# Fitting an antibody to a DUF6883 domain

This site mixes charged side chains, hydrophobic patches and exposed strand backbone, so a binder must cover its nonpolar parts while giving nearby polar groups suitable partners. The target is a DUF6883 domain-containing protein from Sphingosinicellaceae, and the binder is an antibody Fv. All structures and binding effects here are computed, not measured.

Target sequence: MVPDAKVRDYLLNPDNLQNGGKAGLFASFGFAAAEWSVLAAALSRHVIDNEVVAETISAHGTKYVVRCNLMSPDGRNPCMTSVWIVDVGGSIYRLVTAF

Starting Fv: VH: EVQLVQSGAEVKKPGESLRISCKGSGYGFTEHFIEWVRQMPGKGLEWMGDIYPEISKATYSPSFQGHVTISADKSISTAYLQWSSLKASDTAMYYCAREHVEISGIFDYWGQGTLVTVSS VL: DIVMTQTPLSLPVTPGEPASISCKSSQSLFYSNSGKNELTWYLQKPGQSPQLLIYWASNRYSGVPDRFSGSGSGTDFTLKISRVEAEDVGVYYCQNALLFPLTFGQGTKLEIK

Co-folded model of the target and the binder:
Amino acid sequence: MVPDAKVRDYLLNPDNLQNGGKAGLFASFGFAAAEWSVLAAALSRHVIDNEVVAETISAHGTKYVVRCNLMSPDGRNPCMTSVWIVDVGGSIYRLVTAF
Amino acid sequence: EVQLVQSGAEVKKPGESLRISCKGSGYGFTEHFIEWVRQMPGKGLEWMGDIYPEISKATYSPSFQGHVTISADKSISTAYLQWSSLKASDTAMYYCAREHVEISGIFDYWGQGTLVTVSS
Amino acid sequence: DIVMTQTPLSLPVTPGEPASISCKSSQSLFYSNSGKNELTWYLQKPGQSPQLLIYWASNRYSGVPDRFSGSGSGTDFTLKISRVEAEDVGVYYCQNALLFPLTFGQGTKLEIK
């Protein structure tokens, strides 16, 4: 699950001072804020199509670190990291962040 | 730069309430769990619990369950530790810390600590 | 709860000499799904907050000098400092990072004599 607000208001928002330049990073690969659903779909594919490179247990559930290629609009498909959590007793991957 | 800045020292009496704060900056606040750690005078470190600010979900060590409340306001990048009724045994230094985004159970940045003194 | 036992509790060291701290857990900290031992080391310098040194028993955190090394597996872990410097004084804590509640050792106070 990739929350709409996380993509629209955080990852792709150039005015969000807490995102550490993530909006500029994703924009450089062709992701546009006006079409934020494209990134949401790409991140949903990222967790399905790529390798889990780390798995750790947290108090809130199991974290999974996924690398590498994120399908991008400009076709460069950069090696990105996405971090996911599955809640205790749950089965749904929920996006924590990407970078 | 990543910073966790805690509220100032507190002097309280038994039975009083208290809320202390931990404000994160220089990183994506909602990407990380915030941990609370107690250090009693002259003693070691004790994990109290944590919070996932994105969804406002707290977990607690059994030793602290029901004694404190952990909360967060993600709109101001702030986590809170709260007592409804302080005891003298709550006298301690309280740290907040950030859990590493990829590796659970490790705390890569710590606040400066908040000294809480509870005396009659 | 996993009990983390550190020895020694006090460690006076002459500058330039090695130091070694033992940490034992009451249960294995090995996570079979990752192949990692979830044991963490922190240093709390006098008057400061703790700082992360070692994760996964042997991995140095960014910026930590290479004179610090961690080793061990399962229930037995060691932190070594190859040559102690004055800036290394403080209390060293090991931490269970696998099983909840997370727990710390009682601390080892390293002092320059």
């Amino acid at each position: 699950m990739v929350p709409d607000a996380k993509v629209r208001d955080y990852l792709l928002n150039p005015d969000n001072l807490q995102n550490g330049g993530k909006a500029g990073l994703f924009a450089s690969f062709g992701f546009a804020a006006a079409e934020w659903s494209v990134l949401a779909a790409a991140l949903s594919r990222h967790v399905i199509d790529n390798e889990v490179v780390a798995e750790t247990i947290s108090a809130h559930g199991t974290k999974y670190v996924v690398r590498c290629n994120l399908m991008s609009p400009d076709g460069r498909n950069p090696c990105m990291t996405s971090v996911w959590i599955v809640d205790v007793g749950g089965s749904i991957y929920r996006l924590v962040t990407a970078f | 730069e990543v910073q966790l800045v805690q509220s100032g020292a507190e002097v309280k009496k038994p039975g009083e309430s208290l809320r202390i704060s931990c404000k994160g900056s220089g990183y994506g606040f909602t990407e990380h769990f915030i941990e609370w750690v107690r250090q009693m005078p002259g003693k070691g470190l004790e994990w109290m619990g944590d919070i996932y600010p994105e969804i406002s979900k707290a977990t607690y060590s059994p030793s602290f369950q029901g004694h404190v409340t952990i909360s967060a306001d993600k709109s101001i990048s702030t986590a809170y530790l709260q007592w409804s009724s302080l005891k003298a045994s709550d006298t301690a230094m309280y740290y907040c810390a950030r859990e590493h985004v990829e590796i659970s159970g490790i705390f890569d940045y710590w606040g400066q600590g908040t000294l809480v003194t509870v005396s009659s | 709860d996993i009990v983390m036992t550190q020895t020694p509790l006090s460690l006076p060291v002459t500058p330039g000499e090695p130091a070694s701290i033992s940490c034992k857990s009451s249960q294995s900290l090995f996570y079979s799904n990752s192949g990692k031992n979830e044991l963490t080391w922190y240093l709390q310098k006098p008057g400061q907050s703790p700082q992360l040194l070692i994760y996964w028993a042997s991995n140095r955190y960014s910026g930590v000098p290479d004179r610090f090394s961690g080793s061990g597996s399962g229930t037995d872990f060691t932190l070594k400092i190859s040559r102690v410097e004055a800036e290394d004084v403080g209390v060293y804590y090991c931490q269970n990072a696998l099983l909840f509640p997370l727990t710390f050792g009682q601390g080892t106070k390293l002092e320059i004599k």

H: and L: mark the antibody's heavy and light chains, and target residues have no prefix. Numbering is sequential along each chain. Each step makes its swaps on the baseline, the best design so far.

## Step 1

H:Y52V replaces a tyrosine that contacts H60 and hydrogen-bonds to R94. H:E102S removes a salt bridge to R67 and packing on V65 and F99, while L:F100H changes the ring over I57, S58 and A59. Predicted affinity declines steeply from the baseline. No reliable pose emerges, so the loss cannot be traced to one swap.

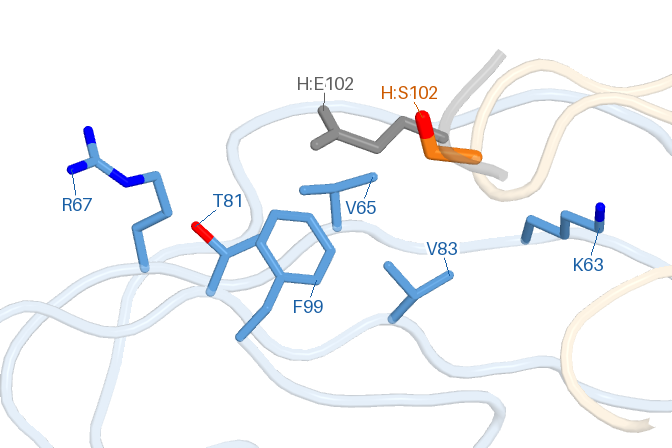
H:E102S near K63, V65, R67 and F99, with the old side chain gray, the new one orange and target residues blue. Each close-up shows one of several predicted models, with close polar atoms joined by dashes; the text goes by what most predictions agree on, which may be fewer bonds.

## Step 2

H:F29R and L:S34D put charges on positions that only graze Q18 and E55, respectively. The variant is expected to fall far short of the baseline in binding. Its placement is uncertain. The arginine may disturb its own loop, or the aspartate may repel E55.

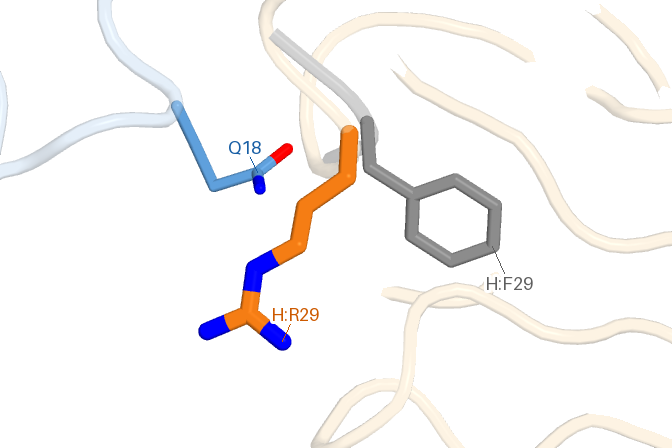
H:F29R beside Q18.

## Step 3

H:I51Y changes a residue that brushes H60, and H:T59I one that rests on A59. With these swaps, engagement will likely be enhanced, and both enter the baseline. H:Y51 remains peripheral, while H:I59 covers A59 and H60. The added nonpolar contact may outweigh a lost H:S104 hydrogen bond to T56.

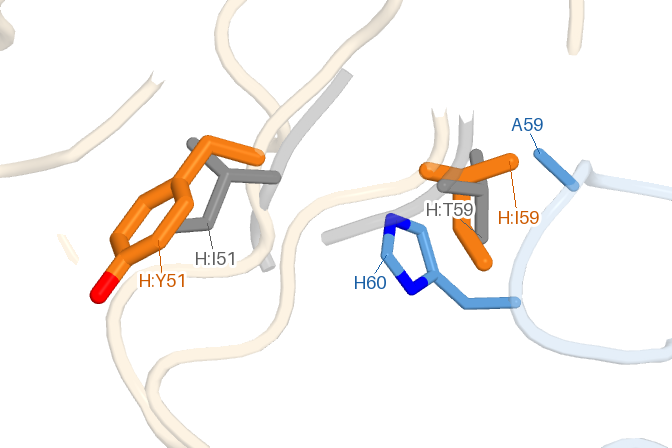
H:T59I and H:I51Y near A59 and H60.

## Step 4

H:E31D shortens an acid that pairs with K22 and hydrogen-bonds to Y10 and T97. H:Y52D replaces the ring against H60, and H:E54D shortens the partner of K6. Predicted affinity improves on the baseline, and all three carry forward.

H:D31 keeps the glutamate's contacts. H:D52 still touches H60 and forms a salt bridge with R94, while H:D54 bridges K6 and R94. Nearby, H:I55 settles against R94. Better charge pairing plausibly offsets placing H:D52 near the like-charged D87.

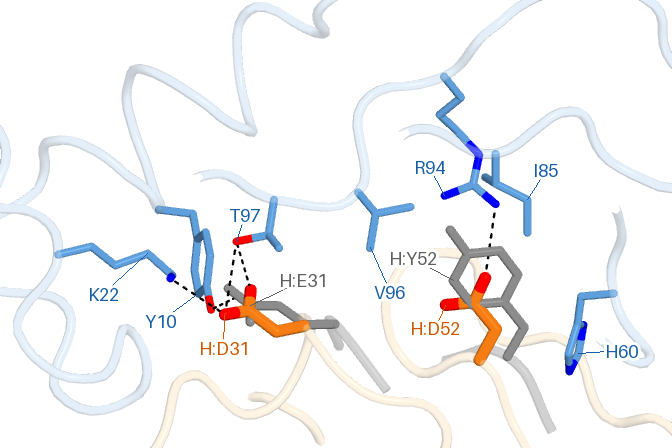
H:E31D and H:Y52D among Y10, K22, H60, R94 and T97.

## Step 5

H:D31S removes the acid serving Y10, K22 and T97, and H:F33W enlarges the ring on S58, H60 and I85. The variant is expected to bind far less well than the baseline. The serine makes only glancing contacts. The tryptophan adds K63, but H:D52 and H:K57 lose their packing on H60. Lost polar bonds and crowding could both contribute.

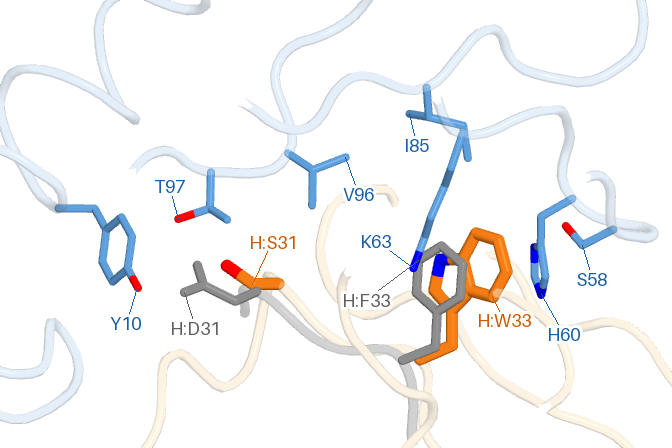
H:F33W and H:D31S with Y10, S58, H60, K63, I85 and T97.

## Step 6

H:I103V trims a residue that skims T56. L:Y31F deletes the hydroxyl from a tyrosine that hydrogen-bonds to E55 and lies against E55 and I57. Engagement will likely be preserved, and the baseline stays. The valine still skims T56 and the ring keeps its packing, suggesting that the hydroxyl is dispensable.

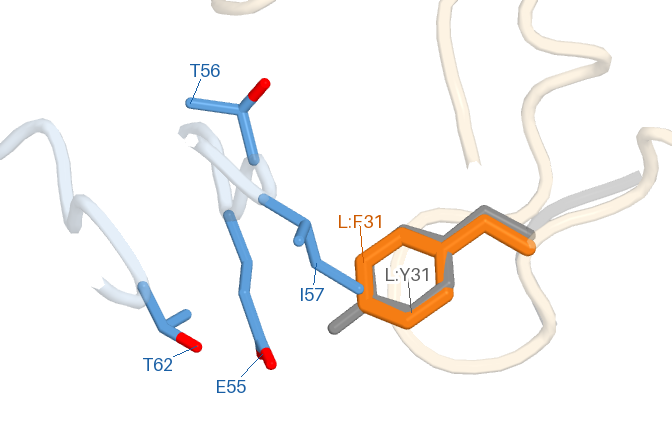
L:Y31F near E55, T56, I57 and T62.

## Step 7

H:Y27I and H:T30K alter light contacts, the first with Q18 and G20, the second with Y10. H:D31L and H:D54N remove the acids facing K22 and the K6/R94 pair. Predicted affinity drops sharply from the baseline.

H:L31 finds no lasting contact, and H:N54 loses its salt bridges. H:K30 hydrogen-bonds to the V96 backbone but brings positive charge close to K6. This basic patch probably suffers from facing a less acidic binder.

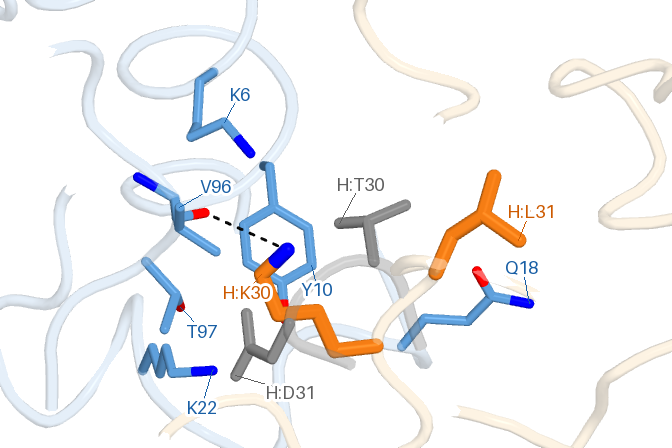
H:T30K and H:D31L with K6, Y10, K22, V96 and T97.

## Step 8

H:T30L and H:Y51I change residues at the fringes of Y10 and H60. H:D54L removes the partner of K6 and R94, and H:I59R replaces the cover on A59 and H60. The variant is expected to trail the baseline badly in binding. H:L30 gains contact with K6 and Y10, and H:R59 keeps the old packing. H:L54 merely leans on K6, making the lost salt bridges a likely cost.

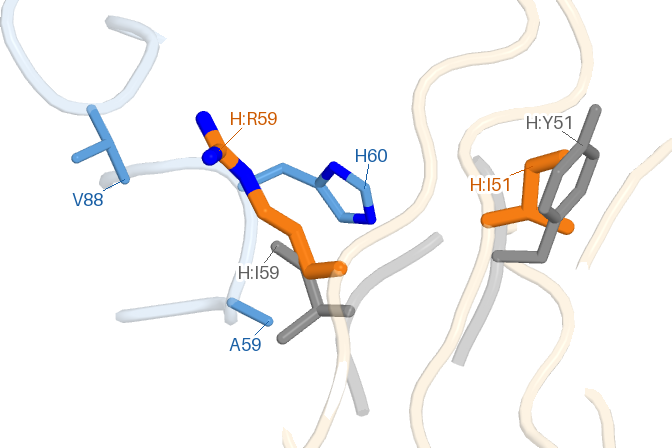
H:I59R and H:Y51I near A59, H60 and V88.

## Step 9

H:T30S and L:S34R alter faint contacts with Y10 and E55. H:D52Q neutralizes a partner of R94, and H:S104T adds a methyl against T56 and S58. Engagement will likely be severely impaired.

H:T104 and L:R34 both gain hydrogen bonds and packing. However, H:Q52 offers R94 only a hydrogen bond, L:F100 leaves I57 and S58, and H:I59 leaves A59. The new contacts may come at the expense of more valuable ones.

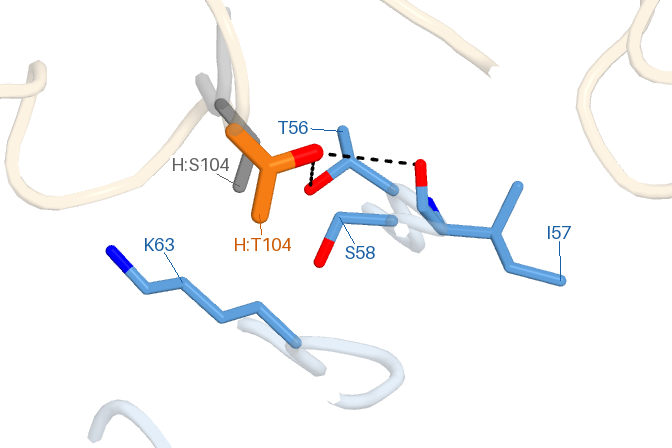
H:S104T with T56, I57, S58 and K63.

## Step 10

H:F33I removes the ring on S58, H60 and I85. H:V101A shrinks a residue touching K63 and F99, and H:S104I puts a branched hydrocarbon against T56 and S58. Predicted affinity falls far below the baseline. The model cannot place the binder with confidence, so a poorer central fit is only a guess.

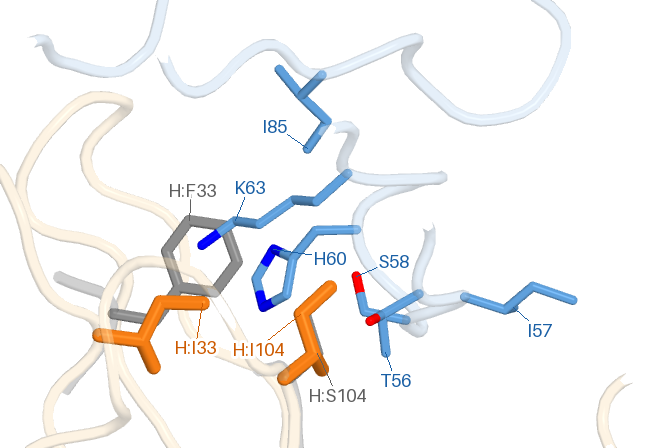
H:S104I and H:F33I with T56, S58, H60, K63 and I85.

## Step 11

H:D52T removes a salt bridge to R94, H:S104H adds a ring beside T56 and S58, and L:Y31V takes the ring off E55 and I57. The variant is expected to bind much more weakly than the baseline. No dependable pose results. Losing the charge or the aromatic packing could be responsible, as could the histidine.

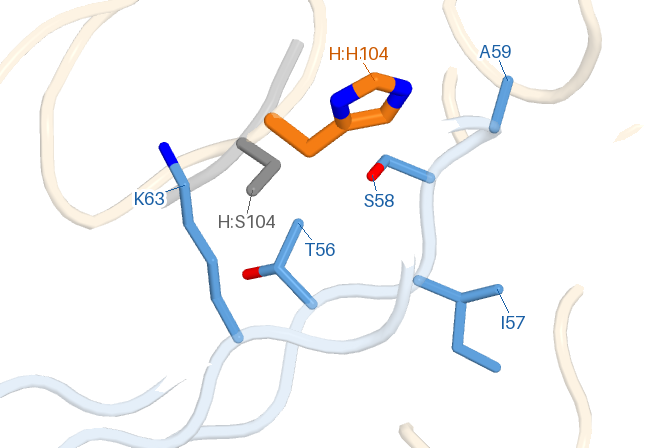
H:S104H near T56, I57, S58, A59 and K63.

## Step 12

H:E102L removes the acid paired with R67, L:N33F replaces a hydrogen-bond donor to E55, and L:F100R puts charge over I57, S58 and A59. Engagement will likely be greatly impaired. The pose is unresolved, although each swap plausibly mismatches the surface it faces.

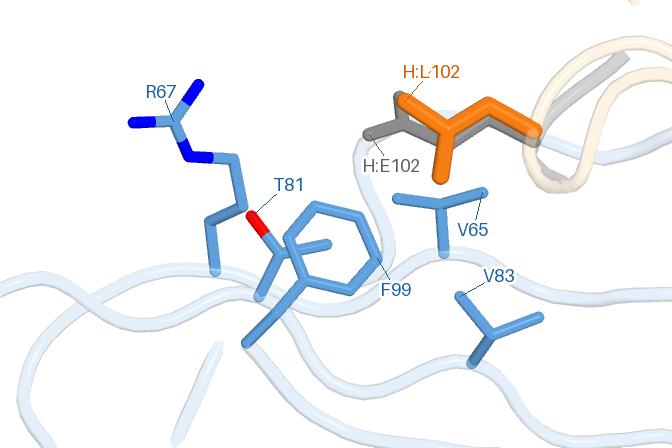
H:E102L with V65, R67, T81, V83 and F99.

## Step 13

H:I55V shortens a side chain against R94, and L:F100Y adds a hydroxyl to the ring on I57, S58 and A59. Predicted affinity shows no real departure from the baseline, which stands. Both residues keep their packing, and the tyrosine hydrogen-bonds to the I57 backbone. That bond may only repay the cost of removing water.

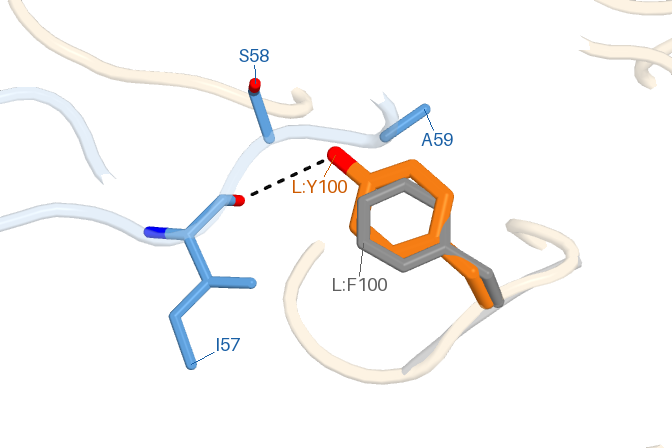
L:F100Y with I57, S58 and A59.

## Step 14

H:P53F, H:G105N and H:I106L change residues with no stable target contact, and L:A97Q changes one that grazes I57. The variant is expected to surpass the baseline in binding, and all four swaps are kept.

H:N105 hydrogen-bonds to the I57 backbone, and H:S104 regains its hydrogen bond to T56. The other new residues make no lasting contact. Better pairing with this strand may explain the gain, though indirect effects on loop shape could also matter.

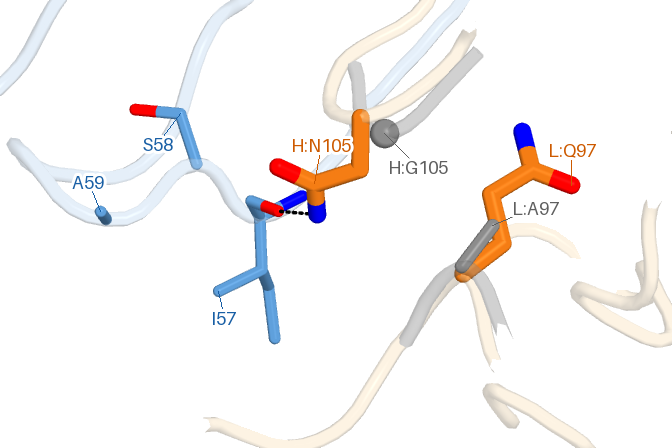
H:G105N and L:A97Q near I57, S58 and A59.

## Step 15

H:A58S changes a residue at the edge of H60, and H:S104Y enlarges the serine that bonds to T56 and touches S58. Engagement will likely be preserved, leaving the baseline unchanged.

H:S58 makes no steady contact. H:Y104 keeps the backbone bond to T56 and spreads as far as K63 and I85, while H:F33, H:W47 and H:D52 lose some packing. A large ring evidently fits in the model, but seems to trade contacts with its neighbors.

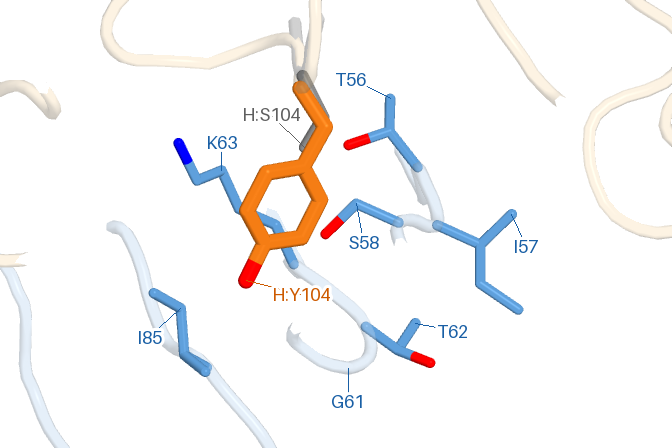
H:S104Y among T56, I57, S58, K63 and I85.

## Step 16

H:Y27T replaces a ring that brushes Q18 and G20, and H:D50S an acid hydrogen-bonded to H60. Predicted affinity stays about level, so neither is kept. H:T27 rests on G20, and H:S50 still hydrogen-bonds to H60, suggesting that this contact needs no charge.

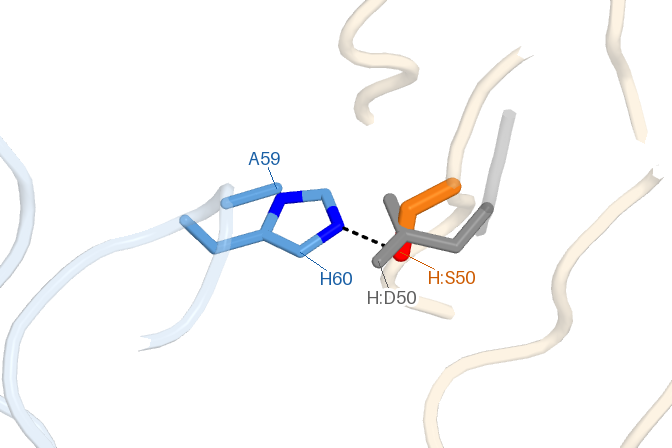
H:D50S beside A59 and H60.

## Step 17

H:T30I alters light contacts with K6 and Y10, and H:Y51S one with H60. H:D31N and H:E102Y remove the acids paired with K22 and R67. The variant is expected to fall far short of the baseline in binding.

H:N31 still hydrogen-bonds to Y10 but loses K22 and T97. H:Y102 covers V65, V83 and F99 without pairing with R67. The extra packing probably cannot replace the salt bridges.

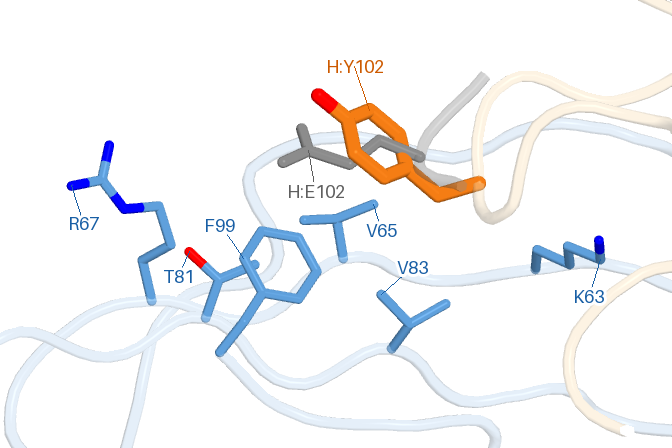
H:E102Y with K63, V65, R67, V83 and F99.

## What the target wants

The best design comes from step 14 and includes the swaps of steps 3 and 4. It is predicted to bind far better than the start, with a confidently modelled interface.

Final Fv: VH: EVQLVQSGAEVKKPGESLRISCKGSGYGFTDHFIEWVRQMPGKGLEWMGDYDFDISKAIYSPSFQGHVTISADKSISTAYLQWSSLKASDTAMYYCAREHVEISNLFDYWGQGTLVTVSS VL: DIVMTQTPLSLPVTPGEPASISCKSSQSLFYSNSGKNELTWYLQKPGQSPQLLIYWASNRYSGVPDRFSGSGSGTDFTLKISRVEAEDVGVYYCQNQLLFPLTFGQGTKLEIK

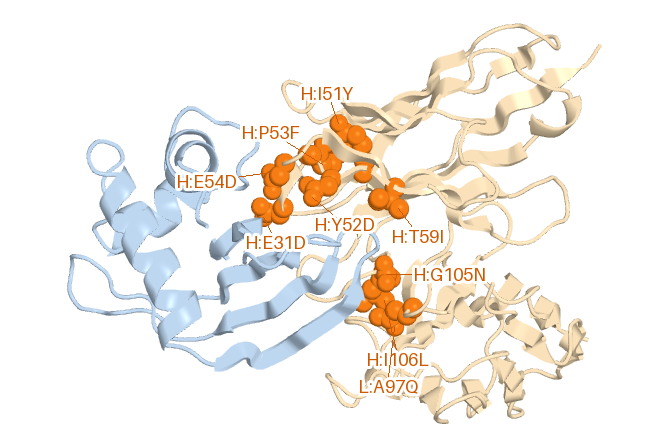
The final complex, with the target pale blue, the binder pale orange and side chains that differ from the start as orange spheres.

The predictions favor acids facing the target's basic residues: H:D31 at K22, H:D52 at R94, H:D54 at K6 and R94, and H:E102 at R67. H:E99 also pairs with K63 but was never varied. Around the stretch from E55 to H60, they favor aromatic rings at H:33, L:31 and L:100, with phenylalanine the safest choice at H:33. Nonpolar H:I59 covers A59 and H60, while H:S104, H:N105 and L:N33 supply hydrogen bonds, and the H:H100 and H:V101 backbone bonds to K63.

The models tolerate phenylalanine or tyrosine at L:31 and L:100, serine at H:50 and tyrosine at H:104. They argue against neutralizing the acids at H:31, H:54 or H:102, giving up the H:52 salt bridge, or replacing the light-chain rings with small or basic residues. Because swaps always came in groups, these preferences are inferences, but extra contacts repeatedly fail to rescue predicted binding once a charge pair is lost.